# Fitting a minibinder to a PaiB family regulator

How does a small helical protein hold on to a surface where greasy side chains lie among charged ones? Covering the greasy groups is usually favorable, but any polar group covered along with them gives up its water and needs a new partner. That was the problem posed by this site on a PaiB family negative transcriptional regulator from Actinomycetes, where phenylalanine, leucine and valine sat among aspartates, glutamates and arginines.

The target sequence: MASEQYPDGMYVPHFNRVDDFDQARAFVDQIGVATLITAGTDGVPDATLLPISWQLDQVVAHFARANEHWRRIVAGAPGLVVVQGTDAYVSPGWYATKAEHGRVVPTWNYSAVQLRGPVTVHDDPDWVRDVVETLTNRREDFRDTPWHVDDAPEKYVEGQLRAIVGVELTVETVDAKAKWSQNRSDEDRAGVRAAYEQSGHDEAASRMTTGGL

The starting design, a minibinder of 69 residues: GRQKTLTEQMAEPRILFKALNAEQAAAPTLAAYLAILKRFDAEYPGVLSESDIRYLEWLGEKTKGENDQ

Predicted complex (target, then binder):
């Protein structure tokens, strides 16, 4: 039966769903880049891959000013942020149940988080500077010789800030999917994990054990 | 009980973030601001991520720092 109750959010079967909030936050922070999607013209959405930070209940990022995407965002209109993690192919040849009944097909395993809510554009140099500093500090603060925005000449920084436009999504909904063969038997899962280990796909092998993002 | 969805789990953090922001906005000094942050994190474990804490520390230094001479 096709569900006429198909949810507005990401398609997440119950066995792939992640409801651990700390795990979702850590995943988004670790990936650090996402696609922002908003309503476009003529039925085709606008999409831009951006470095992001999820801070409190906001996702912040910035556009190059030349990227016309921000001009088409109506203040407060709904947006979608897609954070894509590790993905890996699954051969049916790795399933123990192939020998049992042969009813196996290939698929892809993957982790993803989707964040939805209203989007605001910030064409405000002070706001944008704060976002750039935040994003930079997150990637530099653990280094032996961190780079900071104040390390660059101020006039150069001012010029660069005029070339970018800030964007913010207020997070209203969160969906997290960890698709790692959880609907398969223990024997099938062991076969997939072993195949990932043998090919050196350590992140995929780890996810087969944890079932997590 | 039923496991809350991630969306349901955002409801309480959102209320708490607003309360924290209001309390920190009223703080007269960076030291008071940071004490509020530390107390909040201890009182409500798991609500602020490490990324949230780093961001709020940076924000306090930018807005409440003792750069007046």
């Amino acid at each position: 039966m096709a569900s006429e109750q198909y949810p507005d959010g990401m398609y997440v079967p119950h066995f792939n769903r992640v409801d651990d909030f700390d795990q979702a936050r850590a995943f988004v922070d670790q990936i650090g880049v996402a696609t922002l999607i908003t309503a476009g013209t003529d039925g085709v959405p606008d999409a831009t891959l951006l470095p992001i930070s999820w801070q409190l209940d906001q996702v912040v990022a910035h556009f190059a000013r030349a990227n016309e995407h921000w001009r088409r965002i109506v203040a407060g209109a709904p947006g979608l942020v897609v954070v894509q993690g590790t993905d890996a192919y699954v051969s049916p040849g790795w399933y123990a149940t192939k020998a049992e009944h042969g009813r196996v097909v290939p698929t892809w395993n993957y982790s993803a988080v989707q964040l939805r809510g209203p989007v605001t554009v910030h064409d405000d140099p002070d706001w944008v500077r704060d976002v750039v500093e935040t994003l930079t500090n997150r990637r530099e603060d653990f280094r032996d010789t961190p780079w900071h925005v104040d390390d660059a000449p101020e006039k150069y920084v001012e010029g660069q800030l005029r070339a970018i436009v800030g964007v913010e999504l207020t997070v209203e909904t969160v969906d997290a999917k960890a698709k790692w063969s959880q609907n398969r038997s223990d024997e099938d899962r062991a076969g997939v994990r072993a195949a990932y280990e043998q090919s050196g796909h350590d992140e995929a092998a780890s996810r087969m054990t944890t079932g997590g993002l | 009980g039923r496991q809350k969805t991630l969306t349901e789990q955002m409801a309480e953090p959102r209320i708490l973030f607003k309360a924290l922001n209001a309390e920190q906005a009223a703080a007269p000094t960076l030291a008071a601001y940071l004490a509020i942050l530390k107390r909040f994190d201890a009182e409500y474990p798991g609500v602020l991520s490490e990324s949230d804490i780093r961001y709020l520390e940076w924000l306090g230094e930018k807005t409440k720092g003792e750069n007046d001479q």

Every structure and every effect on binding described here came from computation, and none was measured in an experiment. In each round, a script made one mutation in the working design, meaning the best design up to that point.

## Helix 3 and the target's acidic helix

In the first round, K62->F rendered the binder less sticky toward the target, according to the prediction. The lysine, on binder helix 3, had formed a salt bridge with target E133. Phenylalanine lay against target D130 and E133 but had no charge to offer them. Binder W58 also traded those two residues for target T134, while binder Y55 reached T134 and binder S51 gained a hydrogen bond to target Q55. The new contacts apparently did not make up for the lost ones, and K62 stayed.

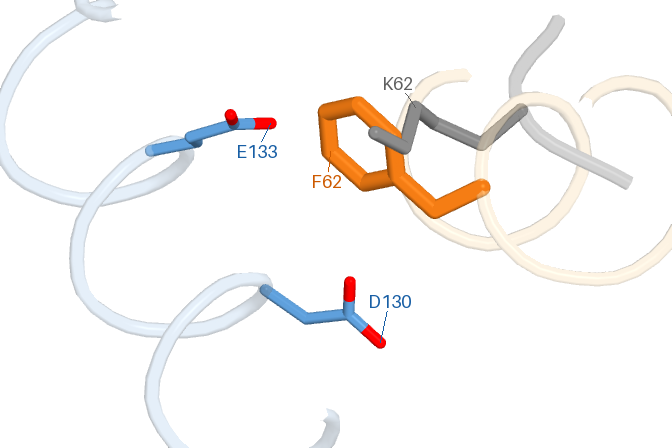
K62->F beside target D130 and E133, with the old side chain in gray, the new one in orange and the target's residues in blue. Here and below, any dashes link polar atoms that lie close in one sampled model; the discussion ignores those that don't recur across predictions.

Consider W58->S, one turn back along the helix, which tended to leave predicted binding alone. The tryptophan had rested on target D130 and E133, whereas serine made no lasting contact, and binder L6 lost touch with target V18. That so large a ring could go at no clear cost suggested that it gained little from lying on acidic side chains. With no improvement on offer, the working design kept W58.

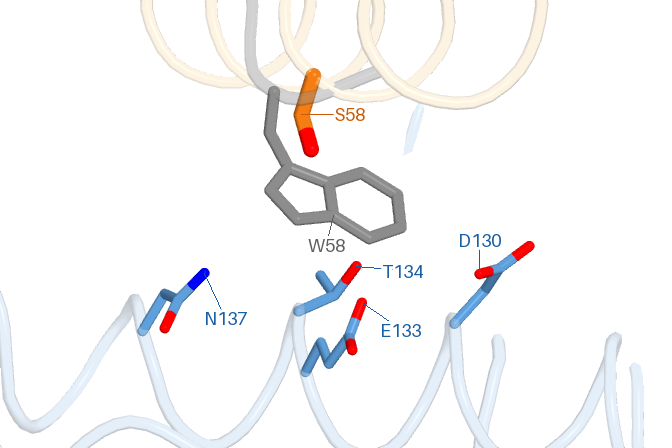
W58->S with target D130, E133, T134 and N137.

## Around target Q55 and L56

N21->L yielded a binder that was predicted to grip the target more firmly than the working design did. The asparagine, on binder helix 1, had only grazed target L56, and leucine settled against it. Swapping a polar amide for a hydrocarbon probably helped shield that greasy loop residue from water. The mutation was carried forward.

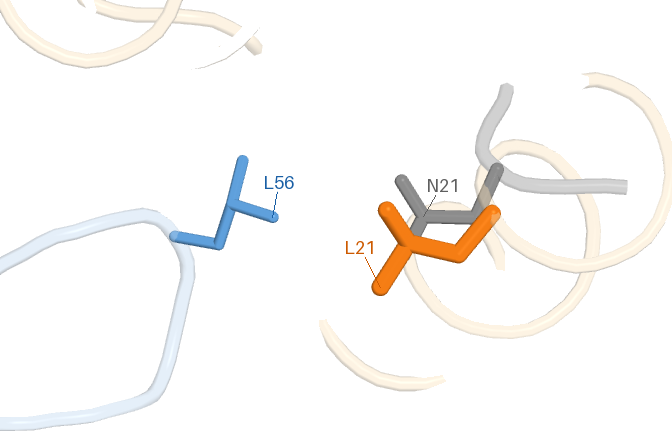
N21->L beside target L56.

In the next round, Y55->Q made the binder far less sticky in the model. The tyrosine on helix 3 had leaned on target Q55. The binder's new glutamine kept that contact and added both packing and a hydrogen bond with target T134, so the contacts alone did not explain the drop. Perhaps a broad, rigid ring provided something that a flexible amide could not. The tyrosine was retained.

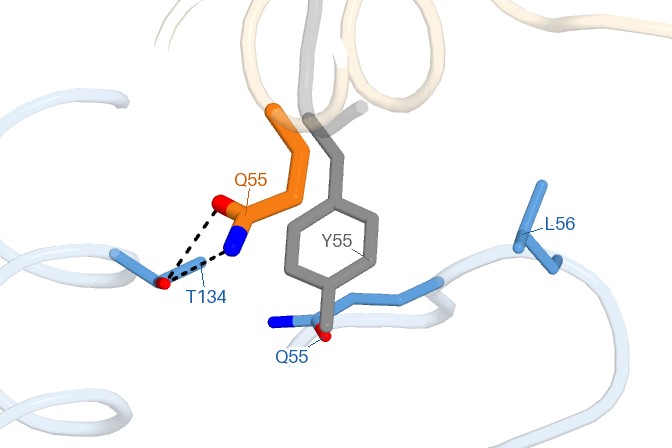
Binder mutation Y55->Q with target Q55, L56 and T134.

Take S51->V, also on helix 3, which left computed binding about where it was. Serine had brushed target D29, W54 and R138, and valine made closer contact with D29. Elsewhere, binder Y55 gained packing against target L56, while binder R14 lost its packing against target D57. These small shifts may have cancelled out, and the working design kept S51.

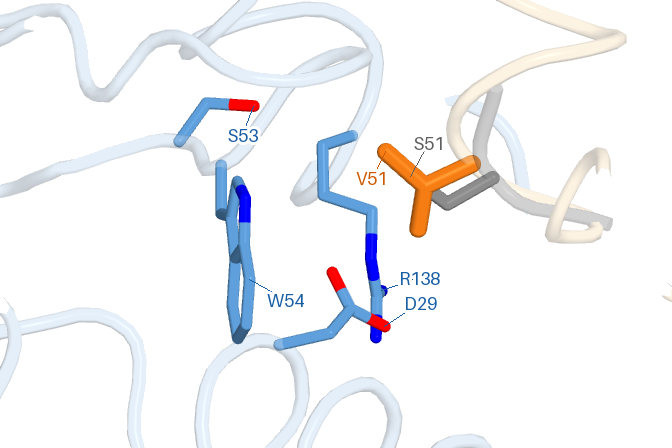
S51->V among target D29, S53, W54 and R138.

## The target's strands and neighboring loops

T7->L gave a binder expected to hold the target far less firmly than the working design. The threonine, early in helix 1, had sat against target T173 and hydrogen-bonded to the backbone of target V174. With leucine, the binder could not be placed reliably on the target. A strand's exposed backbone suits a small hydrogen-bonding partner, so both the lost hydroxyl and the added bulk were plausible causes.

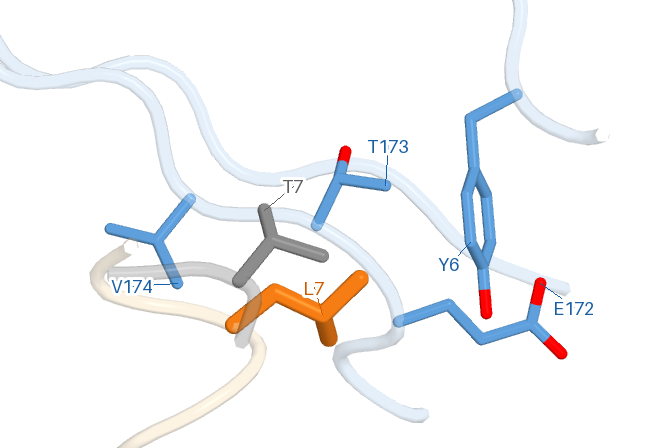
T7->L with target Y6, E172, T173 and V174.

On helix 3, D52->M rendered the modelled binder much less sticky. The aspartate had formed a salt bridge with target R25, hydrogen-bonded to the backbone of target L56 and nestled against that same leucine. The methionine variant had no trustworthy bound arrangement. A short carboxylate can satisfy an arginine and a backbone amide at once, a job that a neutral thioether presumably could not take over.

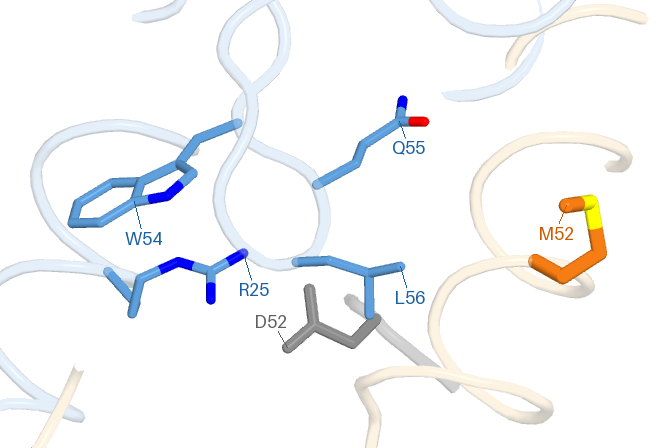
D52->M, with the variant laid onto the earlier design's pose, near target R25, W54, Q55 and L56.

Consider next Y55->S, which tended to worsen predicted binding. Serine replaced the ring's packing against target Q55 with a hydrogen bond to the same residue. Both replacements tried at this position had thus gained a hydrogen bond and still lost ground. The likely lesson was that the aromatic surface was worth more than a polar contact for which water could compete.

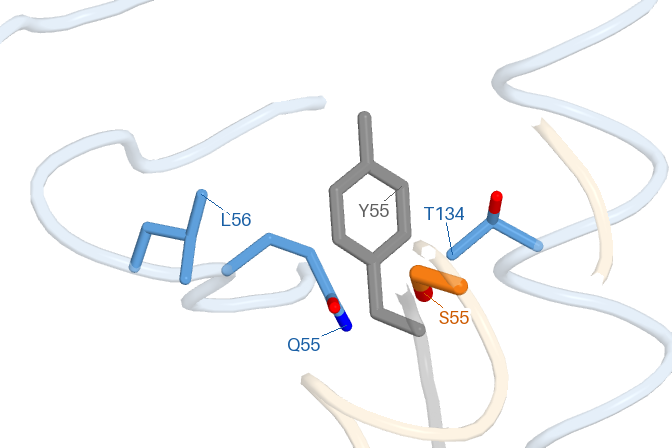
Binder mutation Y55->S with target Q55, L56 and T134.

L6->G produced a binder with a weaker computed grip than the working design. From helix 1, the leucine had reached target D19, F21, V174 and A176, spanning a loop, a helix and a strand. Glycine held on to none of them, and binder T7 lost its hydrogen bond to the V174 backbone. Binder M10 picked up target E172 and V174, but that seemingly could not replace a side chain filling this largely nonpolar patch.

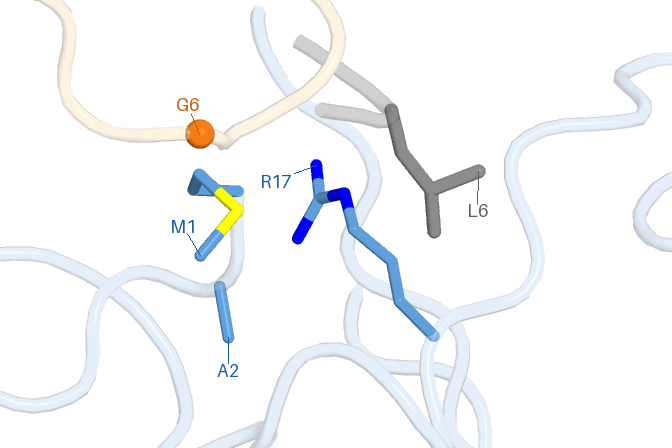
L6->G, with the old binder laid onto the new pose, and target M1, A2 and R17.

In the following round, L56->I on the binder's helix 3 made it far less sticky in the prediction. Binder L56 had pressed against the target's own L56, and with isoleucine no dependable docking emerged. The two side chains are equal in size and similarly greasy, which pointed to shape. Isoleucine branches next to the backbone, and that may have spoiled the fit or strained the helix.

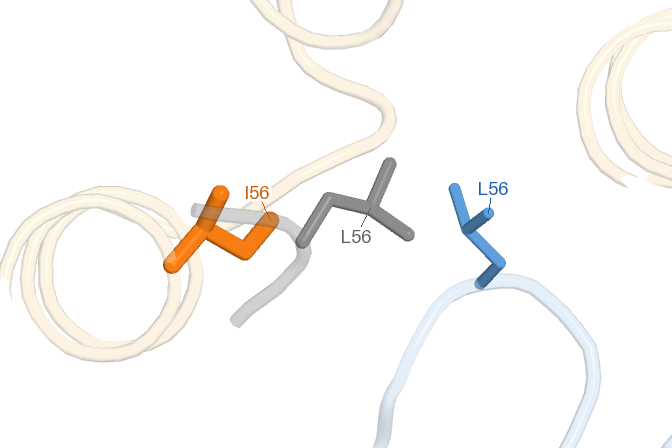
Binder mutation L56->I beside the target's L56.

Now take T7->Y, which sharply worsened expected binding. Threonine's contacts with target T173 and the V174 backbone gave way to an uncertain placement of the whole binder, as they had with leucine. Tyrosine has a hydroxyl too, but carries it at the far end of a large ring. Together, the two variants suggested a need for a compact residue with its hydrogen-bonding group close to the helix.

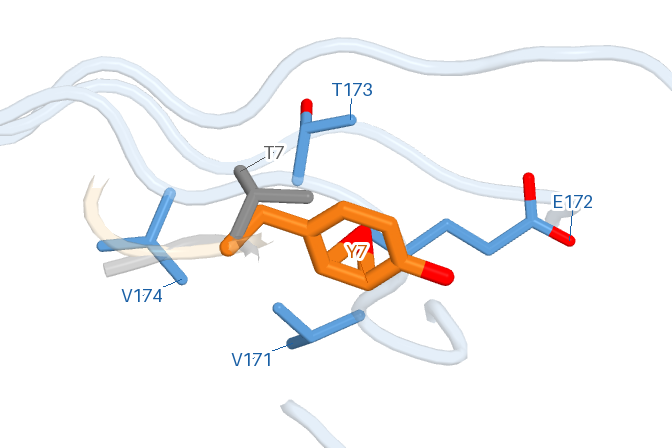
T7->Y with target V171, E172, T173 and V174.

F17->D yielded a binder predicted to grip far less firmly than the working design. The phenylalanine on helix 1 had covered target L56 and D57, while aspartate touched only L56. The mutation probably hurt in two ways, by stripping nonpolar cover from the leucine and by bringing a negative charge near D57. The working design still carried N21->L alone.

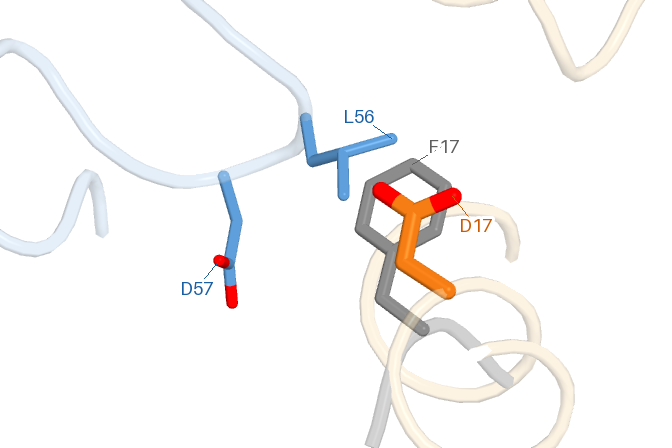
F17->D beside target L56 and D57.

## The rim of the interface

In this round, L59->K rendered the binder stickier toward the target, as modelled. Neither the leucine nor the lysine at this helix 3 position kept up any contact with the target, so the contacts did not explain the gain. A longer-range attraction to the acidic site was one possibility, and an effect on the binder's own fold was another. K59 joined L21 in the working design.

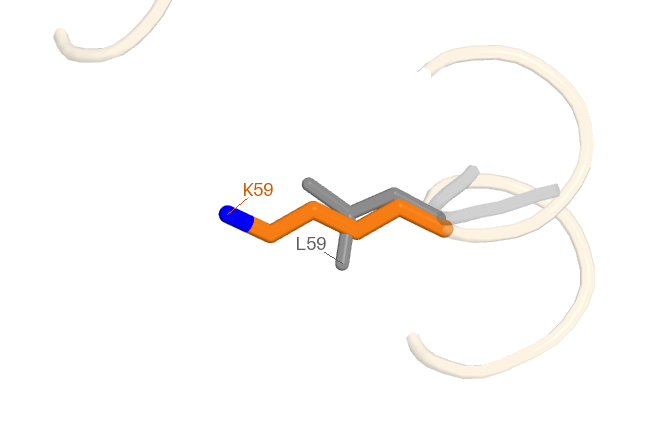
L59->K, with no target residue close enough to be drawn.

Consider T5->S, in the loop leading into helix 1, which made little difference to predicted binding. Threonine had skimmed target D19, and serine skimmed both D19 and R17. Binder R2 also came near the like charge of target R17. One small hydroxyl-bearing residue seemed about as good as the other, and T5 remained.

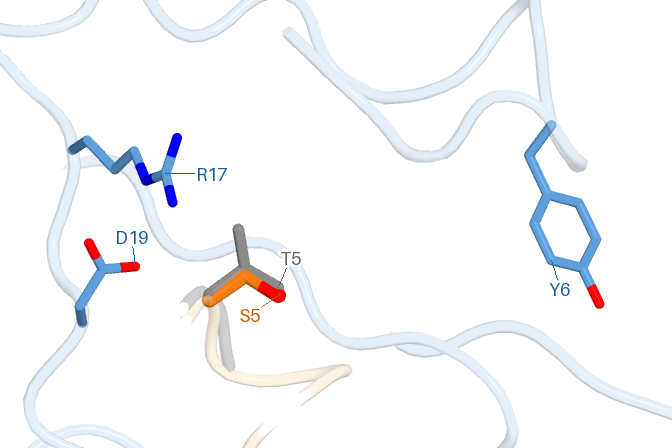
T5->S with target Y6, R17 and D19.

T5->M gave a binder whose computed hold was far weaker than that of the working design. No reliable bound position was found, a result that threonine's faint contact with target D19 could hardly explain. Threonine and serine often cap the start of a helix by hydrogen-bonding to its backbone. Such a role would fit both variants here, although it remained an inference, and the threonine was kept.

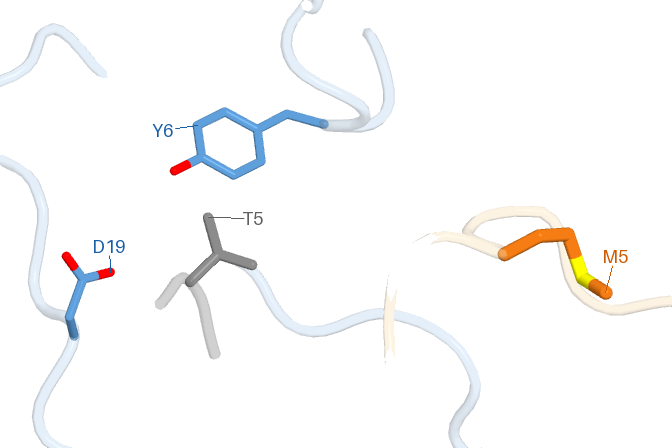
T5->M, with the variant laid onto the earlier design's pose, near target Y6 and D19.

Within helix 1, P13->R made the binder stickier in the prediction. Proline had made no sustained contact, whereas arginine lay against the ring of target F21. Binder Q9 also gained contact with F21, binder M10 reached target V174, and binder S51 formed a hydrogen bond to target R138. Arginine's long chain and flat, charged tip suit an aromatic neighbor, and removing a proline may also have steadied the helix, but this round could not separate the two effects. The mutation was carried forward.

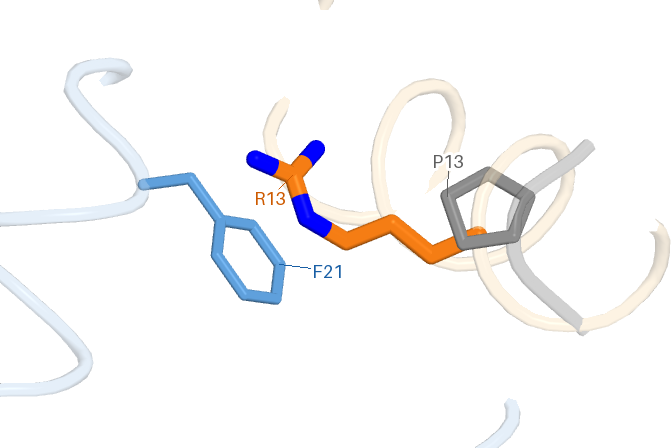
P13->R beside target F21.

## The interface as a whole

The best design combined N21->L, L59->K and P13->R. It was predicted to bind far better than the starting design, and its interface was modelled with confidence.

The final sequence: GRQKTLTEQMAERRILFKALLAEQAAAPTLAAYLAILKRFDAEYPGVLSESDIRYLEWKGEKTKGENDQ

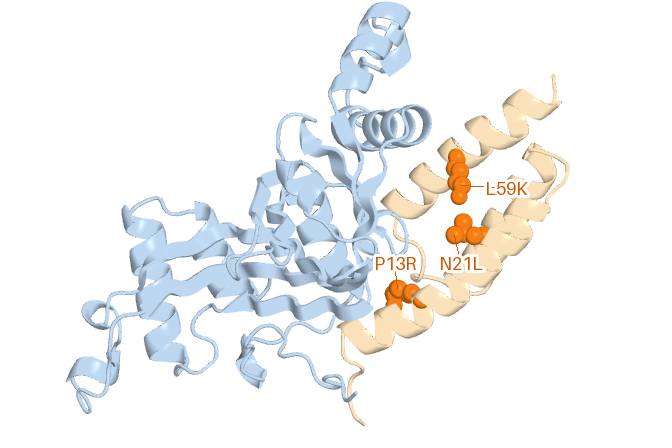
The whole final complex, with the target in pale blue, the binder in pale orange and the side chains that differ from the start as orange spheres.

The predictions favored a binder that covered two nonpolar areas. Around target L56, they favored leucine at binder position 21, phenylalanine at 17 and leucine at 56, where even isoleucine was a poor substitute. Around target F21 and V174, they favored leucine over glycine at binder position 6 and arginine over proline at 13.

The favored polar residues had specific partners: binder T7 at the backbone of target V174, binder D52 at target R25 and the L56 backbone, and binder K62 at target E133. Tyrosine was preferred at binder position 55, against target Q55, and lysine at 59, for no reason visible in the contacts. Binder positions 51 and 58 each tolerated the one substitution tried, and position 5 accepted either threonine or serine.

By these predictions, the things to avoid were larger side chains at binder positions 5 and 7, an acid at 17, nonpolar replacements for the paired charges at 52 and 62, and trading the ring at 55 for a smaller polar side chain, even one that added a hydrogen bond.